# Mutating a minibinder against a transposase zinc-ribbon protein

The target was the transposase zinc-ribbon domain-containing protein from Ornithobacterium rhinotracheale.

Target sequence: MKSLENVFLETNLVDFAHMIQSDEDCKQFLVEYKWKEGFECHKCHHTAFQERKDHSRTCNKCSYTESPTAHTIFHKVKFGLTKSFFIAFEYFKYKNVDTTSISKIYDIRKSTAAHFVKKLEKVHCLNPNCTCH

Starting minibinder: DETFDQYVRALAENKDNPELFGIIMAMLMRYLRARRKAQGGDADEPDEADLAAVRAALGDSFEQFLDFF

Predicted structure:
């Protein structure tokens, strides 16, 4: 499975914007990304599920519910999922993103922006194609 | 400048989505400020050629672009 960074890098901005028009599109993107090859419950490893209206998947065996954002850099993002997708796109594509400019331009608390940028930096540095070591 | 062209086209094609229009505009402005600074210009002063290209792409929506600031 390709890393999320590599998936974003394969798309230009015009096509990315057509694909990601809202938080709904972000959730659907993450569903396809995470569960393309099937769902497996993180608790009991059962594969049958019910999909909820918010695109979370509830295991049919143990009732554990996993959101589309869980186990991704978008987990617990509170300032807007669509904003977070474009911040990630800009970071991966251009490496031209810093906490102050994100906080000011997107009207996000500095601490929140800093936390999200740290998550992006960790993903980038762990990418096997990364040259930033 | 292919990166500039991508931003302008994405902005023009998404002018009916206010959230995306604002997001893409923020990305474009950040890119332009960085490019002007790298070229030794004033990052806060827009390049007239860049503004003309944005105006051409946005048409009537160009005033919304200016009002965003």
């Amino acid at each position: 499975m390709k890393s999320l960074e590599n998936v974003f890098l394969e798309t230009n901005l015009v096509d990315f914007a057509h694909m990601i028009q809202s938080d709904e599109d972000c959730k659907q993107f993450l569903v396809e990304y995470k569960w393309k090859e099937g769902f497996e419950c993180h608790k009991c490893h059962h594969t049958a599920f019910q999909e909820r209206k918010d695109h979370s998947r509830t295991c049919n065996k143990c009732s554990y519910t996993e959101s589309p954002t869980a186990h991704t850099i978008f987990h617990k993002v509170k300032f807007g999922l669509t904003k977070s997708f474009f911040i990630a796109f800009e970071y991966f594509k251009y490496k031209n993103v810093d906490t102050t400019s994100i906080s000011k331009i997107y009207d996000i608390r500095k601490s929140t922006a800093a936390h999200f940028v740290k998550k992006l930096e960790k993903v980038h540095c762990l990418n096997p194609n990364c040259t930033c070591h | 400048d292919e990166t500039f062209d991508q931003y302008v086209r994405a902005l023009a094609e998404n002018k009916d989505n206010p959230e995306l229009f604002g997001i893409i505009m923020a990305m474009l402005m950040r890119y332009l400020r960085a490019r002007r600074k790298a070229q030794g210009g004033d990052a806060d002063e827009p390049d007239e050629a860049d503004l003309a290209a944005v105006r051409a792409a946005l048409g009537d929506s160009f005033e919304q672009f200016l009002d965003f600031f």

All structures and outcomes here were predicted by a model, and none was checked by experiment.

## Variant 1: A10→M

A10, in the binder's first helix, lay against the target's L13 and V14. With methionine there, the variant ranked far worse than the starting design. The model could not settle on a bound arrangement, so there were no new contacts to inspect. Alanine probably suited a close approach that left little room for a long side chain.

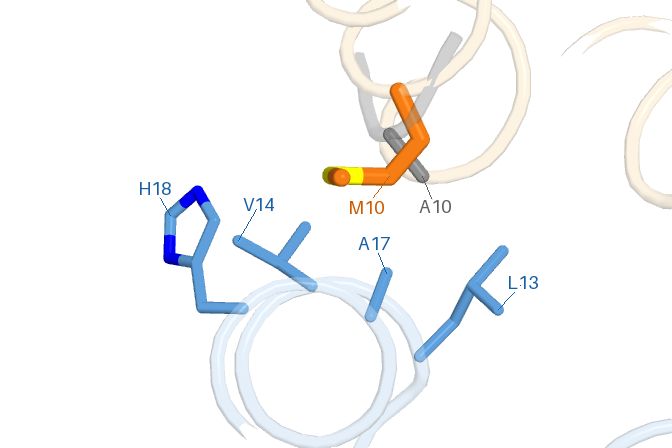
Binder A10→M near target L13, V14, A17 and H18, with the old side chain in gray, the new one in orange and target residues in blue. Throughout, dashed lines are the polar contacts of just the one model drawn; some don't hold up in repeat predictions, and the text doesn't count them.

## Variant 2: A10→E

The same alanine, beside target L13 and V14, became glutamate. Computed binding fell sharply, again without a reliable placement of the binder. Glutamate likely shared methionine's size problem, with the added cost of bringing a charge against nonpolar side chains.

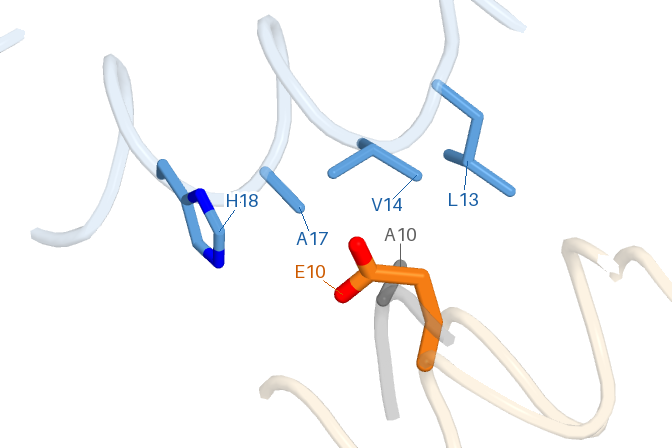
Binder A10→E with target L13, V14, A17 and H18.

## Variant 3: L20→A

L20, in binder helix 2, rested on the target's A17, Q21 and F86. The alanine variant came out far behind in the prediction and yielded no trustworthy complex. Trimming leucine to a methyl group presumably removed hydrophobic bulk needed to cover this patch.

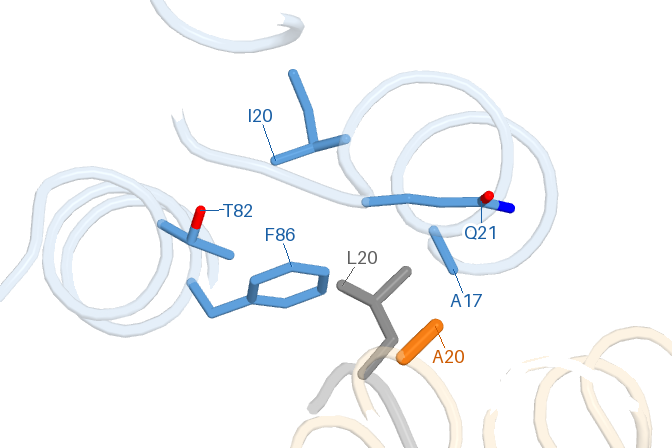
Binder L20→A with target A17, I20, Q21, T82 and F86.

## Variant 4: Q6→V and R30→Y

Q6, in binder helix 1, touched target N12 and hydrogen-bonded to the backbone of V14. R30, in helix 2, formed a salt bridge with target E90 and leaned on I105. The double mutant ranked about level with the starting design, which remained the incumbent.

V6 contacted target L13, while Y30 spread across E90, N96, V97, S101 and I105 and hydrogen-bonded to the N96 backbone. This broader contact may have compensated for the lost salt bridge, though the two mutations could not be judged separately.

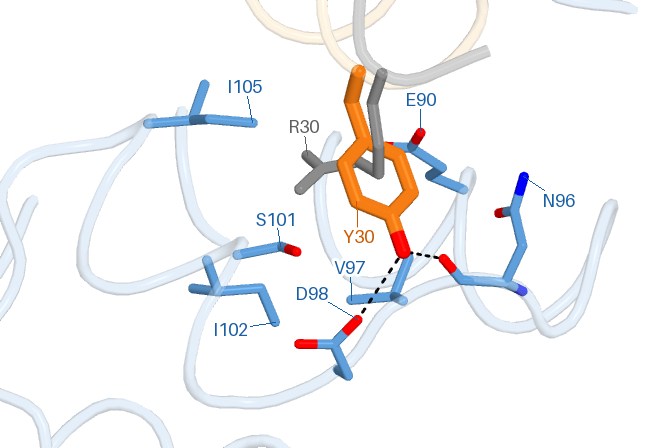
Binder R30→Y with target E90, N96, V97, D98, S101, I102 and I105.

## Variant 5: A26→Y

A26, in binder helix 2, touched target I105. Tyrosine left computed binding essentially unchanged, and it was not kept. The ring met only that same isoleucine, suggesting a position with room for bulk but little to gain from it.

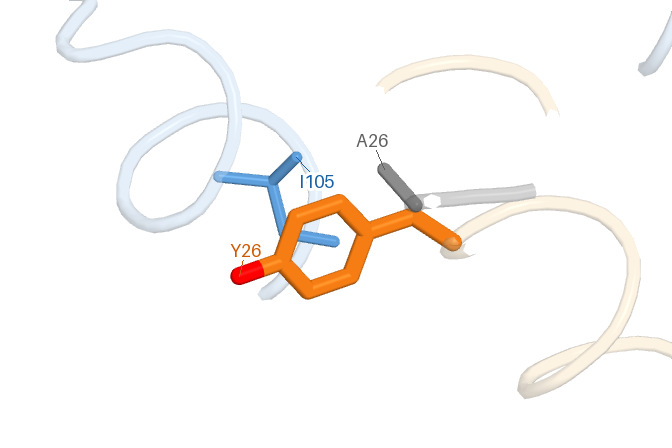
Binder A26→Y beside target I105.

## Variant 6: M29→S

M29, also in binder helix 2, had no consistent contact with the target. The serine variant ranked better and became the incumbent. S29 only grazed target I105, so the contacts did not explain the gain.

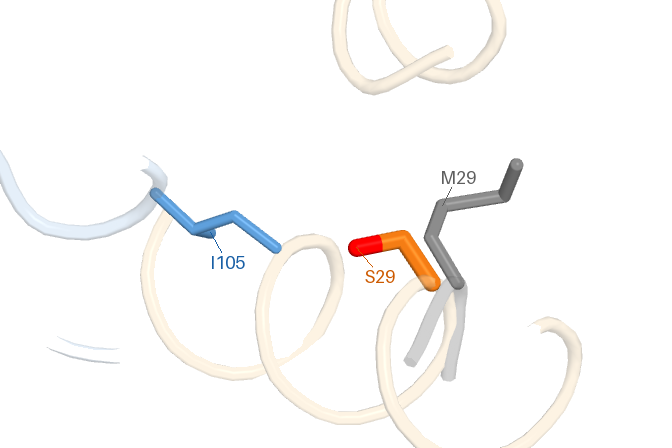
Binder M29→S near target I105.

## Variant 7: Y7→W and E13→L

In binder helix 1, Y7 sat against target L13 and Y94, while E13 touched and hydrogen-bonded to target H18. By the model, this variant was less likely to bind than the incumbent.

W7 kept tyrosine's partners, but the new binder leucine only brushed target V14 and gave up H18. Binder Q6 also lost a hydrogen bond to the backbone of target L13. Either the larger ring or the change at position 13 could have been responsible.

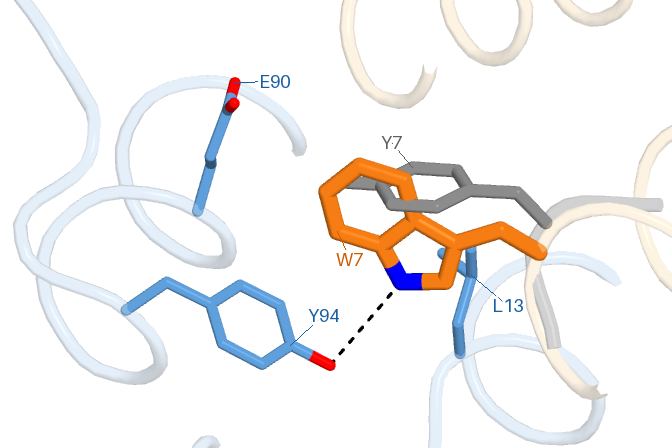
Binder Y7→W with target L13, E90 and Y94.

## Variant 8: Y7→F and L20→I

Binder Y7 contacted target L13 and Y94, and binder L20 contacted target Q21 and F86. The pair of mutations came out ahead in the prediction, and both joined S29 in the new incumbent.

F7 and I20 kept the same partners. Elsewhere, binder E19, A26 and R30 gained contacts with target T82, I105 and S101, respectively, and E19 no longer sat close to the like-charged target D23. Binder Q6 lost its contact with V14's side of the patch and its hydrogen bond to the L13 backbone. Dropping a hydroxyl and shifting a branch point may have let the helices seat better, but neither mutation was tested alone.

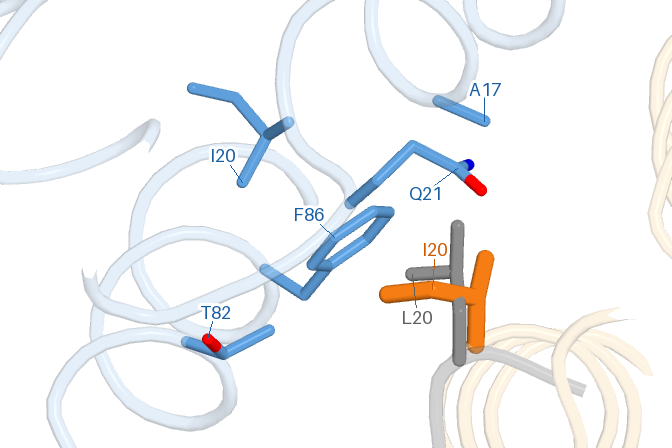
Binder L20→I with target A17, I20, Q21, T82 and F86.

## Variant 9: I20→T and M27→Q

In binder helix 2, I20 lay against target Q21 and F86, and M27 against F86 and E90. Computed binding dropped steeply with both made polar.

T20 made only glancing contact with target A17, I20, Q21 and F86. Q27 touched E90 and hydrogen-bonded to the F86 backbone, while binder Q6, E19 and A26 each lost an interaction. Weaker hydrophobic coverage of F86 was a plausible cause, consistent with L20→A, although the share due to each mutation was unknown.

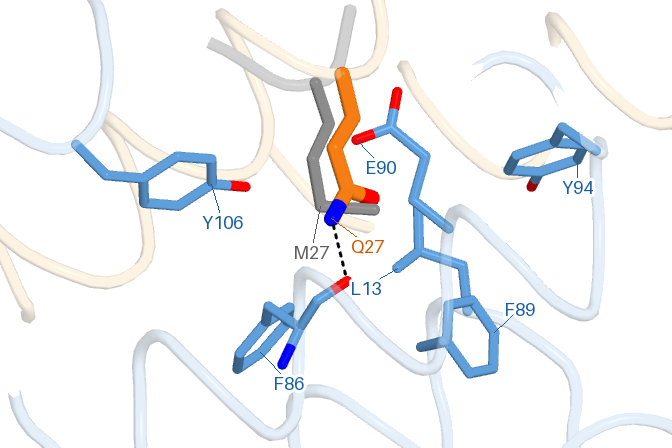
Binder M27→Q with target L13, F86, F89, E90, Y94 and Y106.

## Variant 10: R9→Q

R9, in binder helix 1, rested against target V14. Glutamine ranked about the same, so the incumbent stayed. Q9 still touched V14, suggesting that the contact needed only the side chain's carbon stem and not its charge. Binder Q6 lost its hydrogen bond to the V14 backbone at no evident cost.

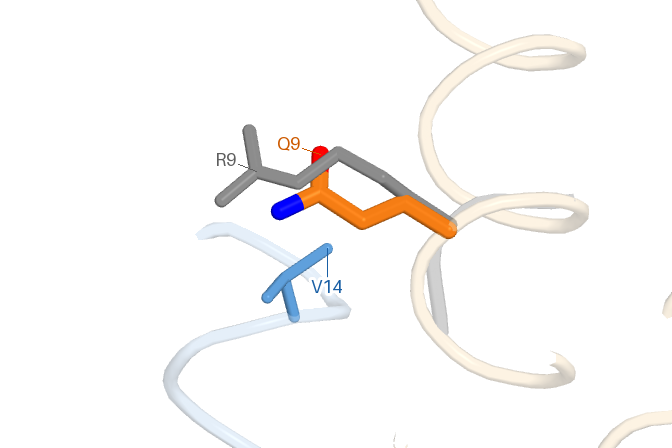
Binder R9→Q beside target V14.

## Variant 11: R30→E

In the incumbent, binder R30 formed the salt bridge with target E90, hydrogen-bonded to S101 and Y106, and made a backbone hydrogen bond with N96. Reversing its charge put the variant behind in the prediction.

E30 retained a hydrogen bond to S101 and touched I105, but the other bonds disappeared, as did binder A26's contact with Y106. An acid near E90 was probably unfavorable. Unlike the tyrosine tried earlier, it also offered little surface to replace arginine's interactions.

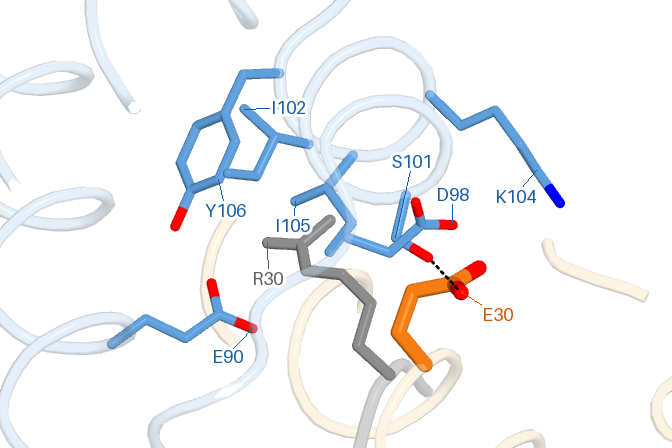
Binder R30→E with target E90, D98, S101, I102, K104, I105 and Y106.

## Variant 12: M27→Y

Binder M27 nestled against target F86 and E90. The tyrosine variant ranked worse than the incumbent.

Y27 kept both partners, reached target L13 and hydrogen-bonded to the F86 backbone. However, binder T3, I23 and A26 lost contact with target Y94, K83 and Y106, respectively. The rigid ring may have nudged the binder out of position where flexible methionine could adapt.

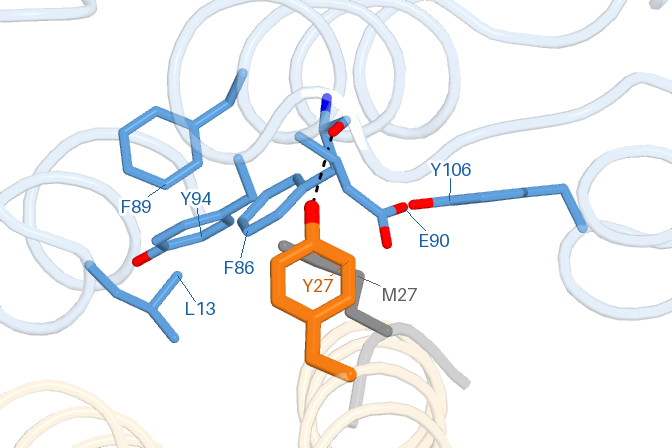
Binder M27→Y with target L13, F86, F89, E90, Y94 and Y106.

## Variant 13: A10→M and Y31→D

Binder A10 sat against target L13 and V14, and Y31, in helix 2, only skimmed target N96. The model judged this variant much less likely to bind.

M10 still contacted L13 and V14, and D31 had no steady partner. Binder Q6 and M27 picked up contacts with V14 and L13, but Q6 lost N12 and its backbone hydrogen bond, and T3 lost Y94. Methionine could have displaced helix 1. Its large penalty in the starting design made it the main suspect, without clearing D31.

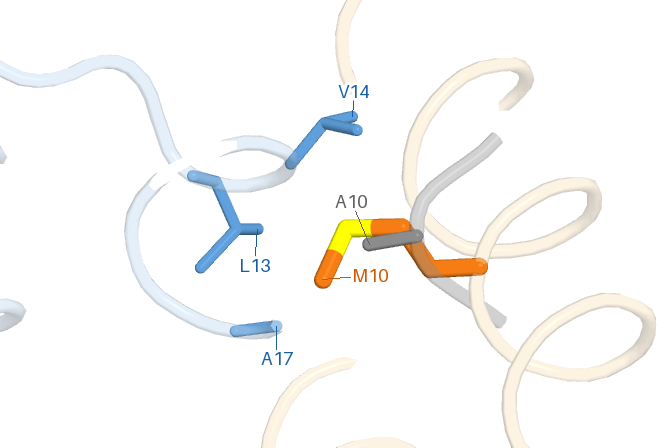
Binder A10→M with target L13, V14 and A17.

## Variant 14: T3→W and Q6→K

Near the start of binder helix 1, T3 touched target Y94, while Q6 touched N12 and hydrogen-bonded to the V14 backbone. Together the mutations ranked far worse.

W3 contacted target K93 and Y94, and K6 kept N12 without the hydrogen bond. Binder M27 gained L13 and F89, while R30 lost its backbone bond with N96. Tryptophan's bulk or lysine's charge may have shifted the fit. The missing Q6 bond alone seemed insufficient, since R9→Q had lost it too.

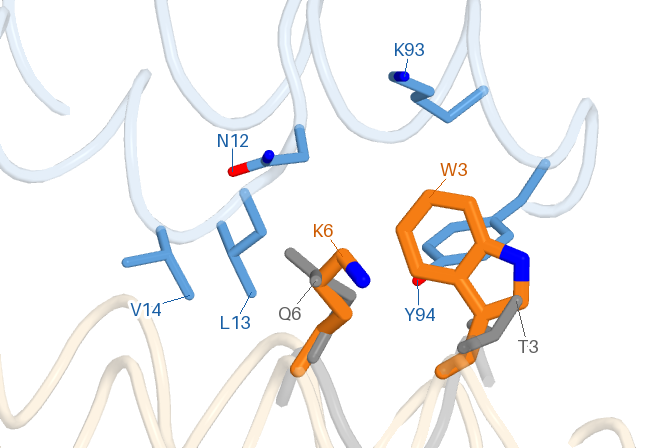
Binder T3→W and Q6→K with target N12, L13, V14, K93 and Y94.

## Variant 15: T3→I

Binder T3, against target Y94, was changed on its own. Computed binding held roughly steady, and threonine was retained. Isoleucine, which branches at the same carbon, kept the Y94 contact, so the hydroxyl appeared unnecessary.

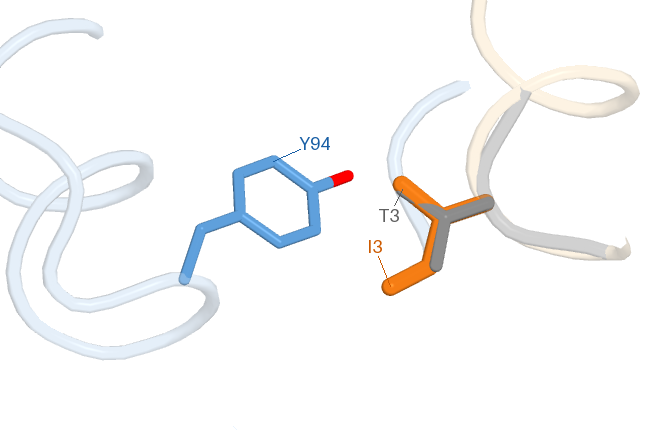
Binder T3→I beside target Y94.

## Variant 16: L66→A

L66, in binder helix 4, made no lasting contact with the target. Alanine came out about even in the prediction and was not adopted.

A66 also stayed clear of the target. Binder R30 and A34 gained contacts with target D98 and N96, while Q6 lost N12 and its V14 hydrogen bond, and E19 lost T82. These indirect changes apparently balanced out or mattered little.

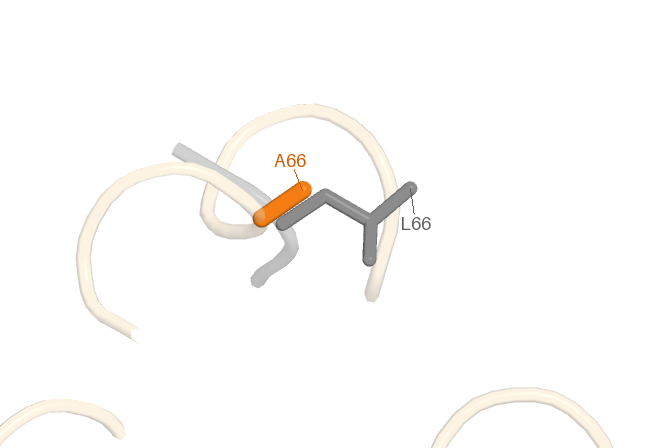
Binder L66→A, with no target residue close enough to draw.

## Variant 17: E13→T

Binder E13 hydrogen-bonded to target H18. With threonine, the variant was about as likely to bind, by the model, and the incumbent stood. T13 had no regular partner, so the H18 bond looked dispensable. That pointed toward tryptophan as the problem in variant 7, though leucine at position 13 was never tested alone.

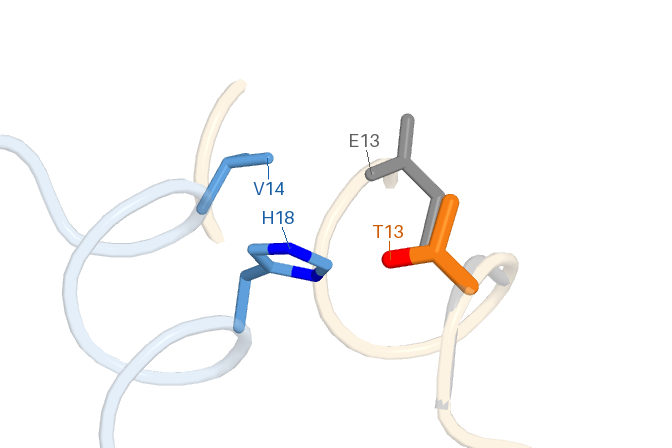
Binder E13→T with target V14 and H18.

## The final design

The best design was variant 8, carrying Y7→F, L20→I and M29→S. It ranked far better than the start, with a confidently predicted interface.

Final sequence: DETFDQFVRALAENKDNPEIFGIIMAMLSRYLRARRKAQGGDADEPDEADLAAVRAALGDSFEQFLDFF

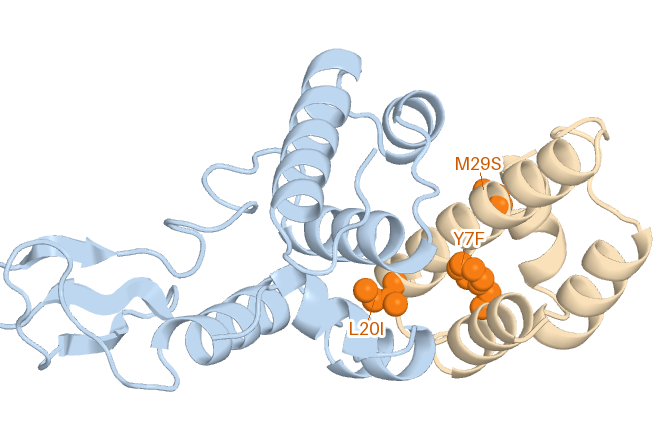
The whole final complex, with the target in pale blue, the binder in pale orange and side chains that differ from the start as orange spheres.

## What the predictions favored

The predictions favored closely fitted nonpolar side chains over two neighboring target patches. Against target L13, V14 and Y94, that meant a small alanine at binder position 10 and an aromatic ring at 7, with phenylalanine in the best design. Around target F86, it meant leucine or isoleucine at 20 and flexible methionine at 27. Binder I23 also covered this patch but was never varied.

At the polar border, arginine at binder position 30 suited target E90, S101 and Y106, and tyrosine was tolerated alongside Q6→V. Serine was preferred to methionine at 29 for unclear reasons. Binder N14 and N17 hydrogen-bonded to target Q21, though their importance went untested. Positions 3, 9, 13, 26 and 66 each accepted a substitution with little predicted effect.

The changes to avoid were a long or charged side chain at 10, alanine at 20, tyrosine at 27 and an acid at 30. The predictions also disfavored making 20 and 27 polar together, and both combinations that put tryptophan in helix 1. Extra contacts at a mutated residue did not by themselves raise computed binding, and preserving the fit of both helices appeared to matter more.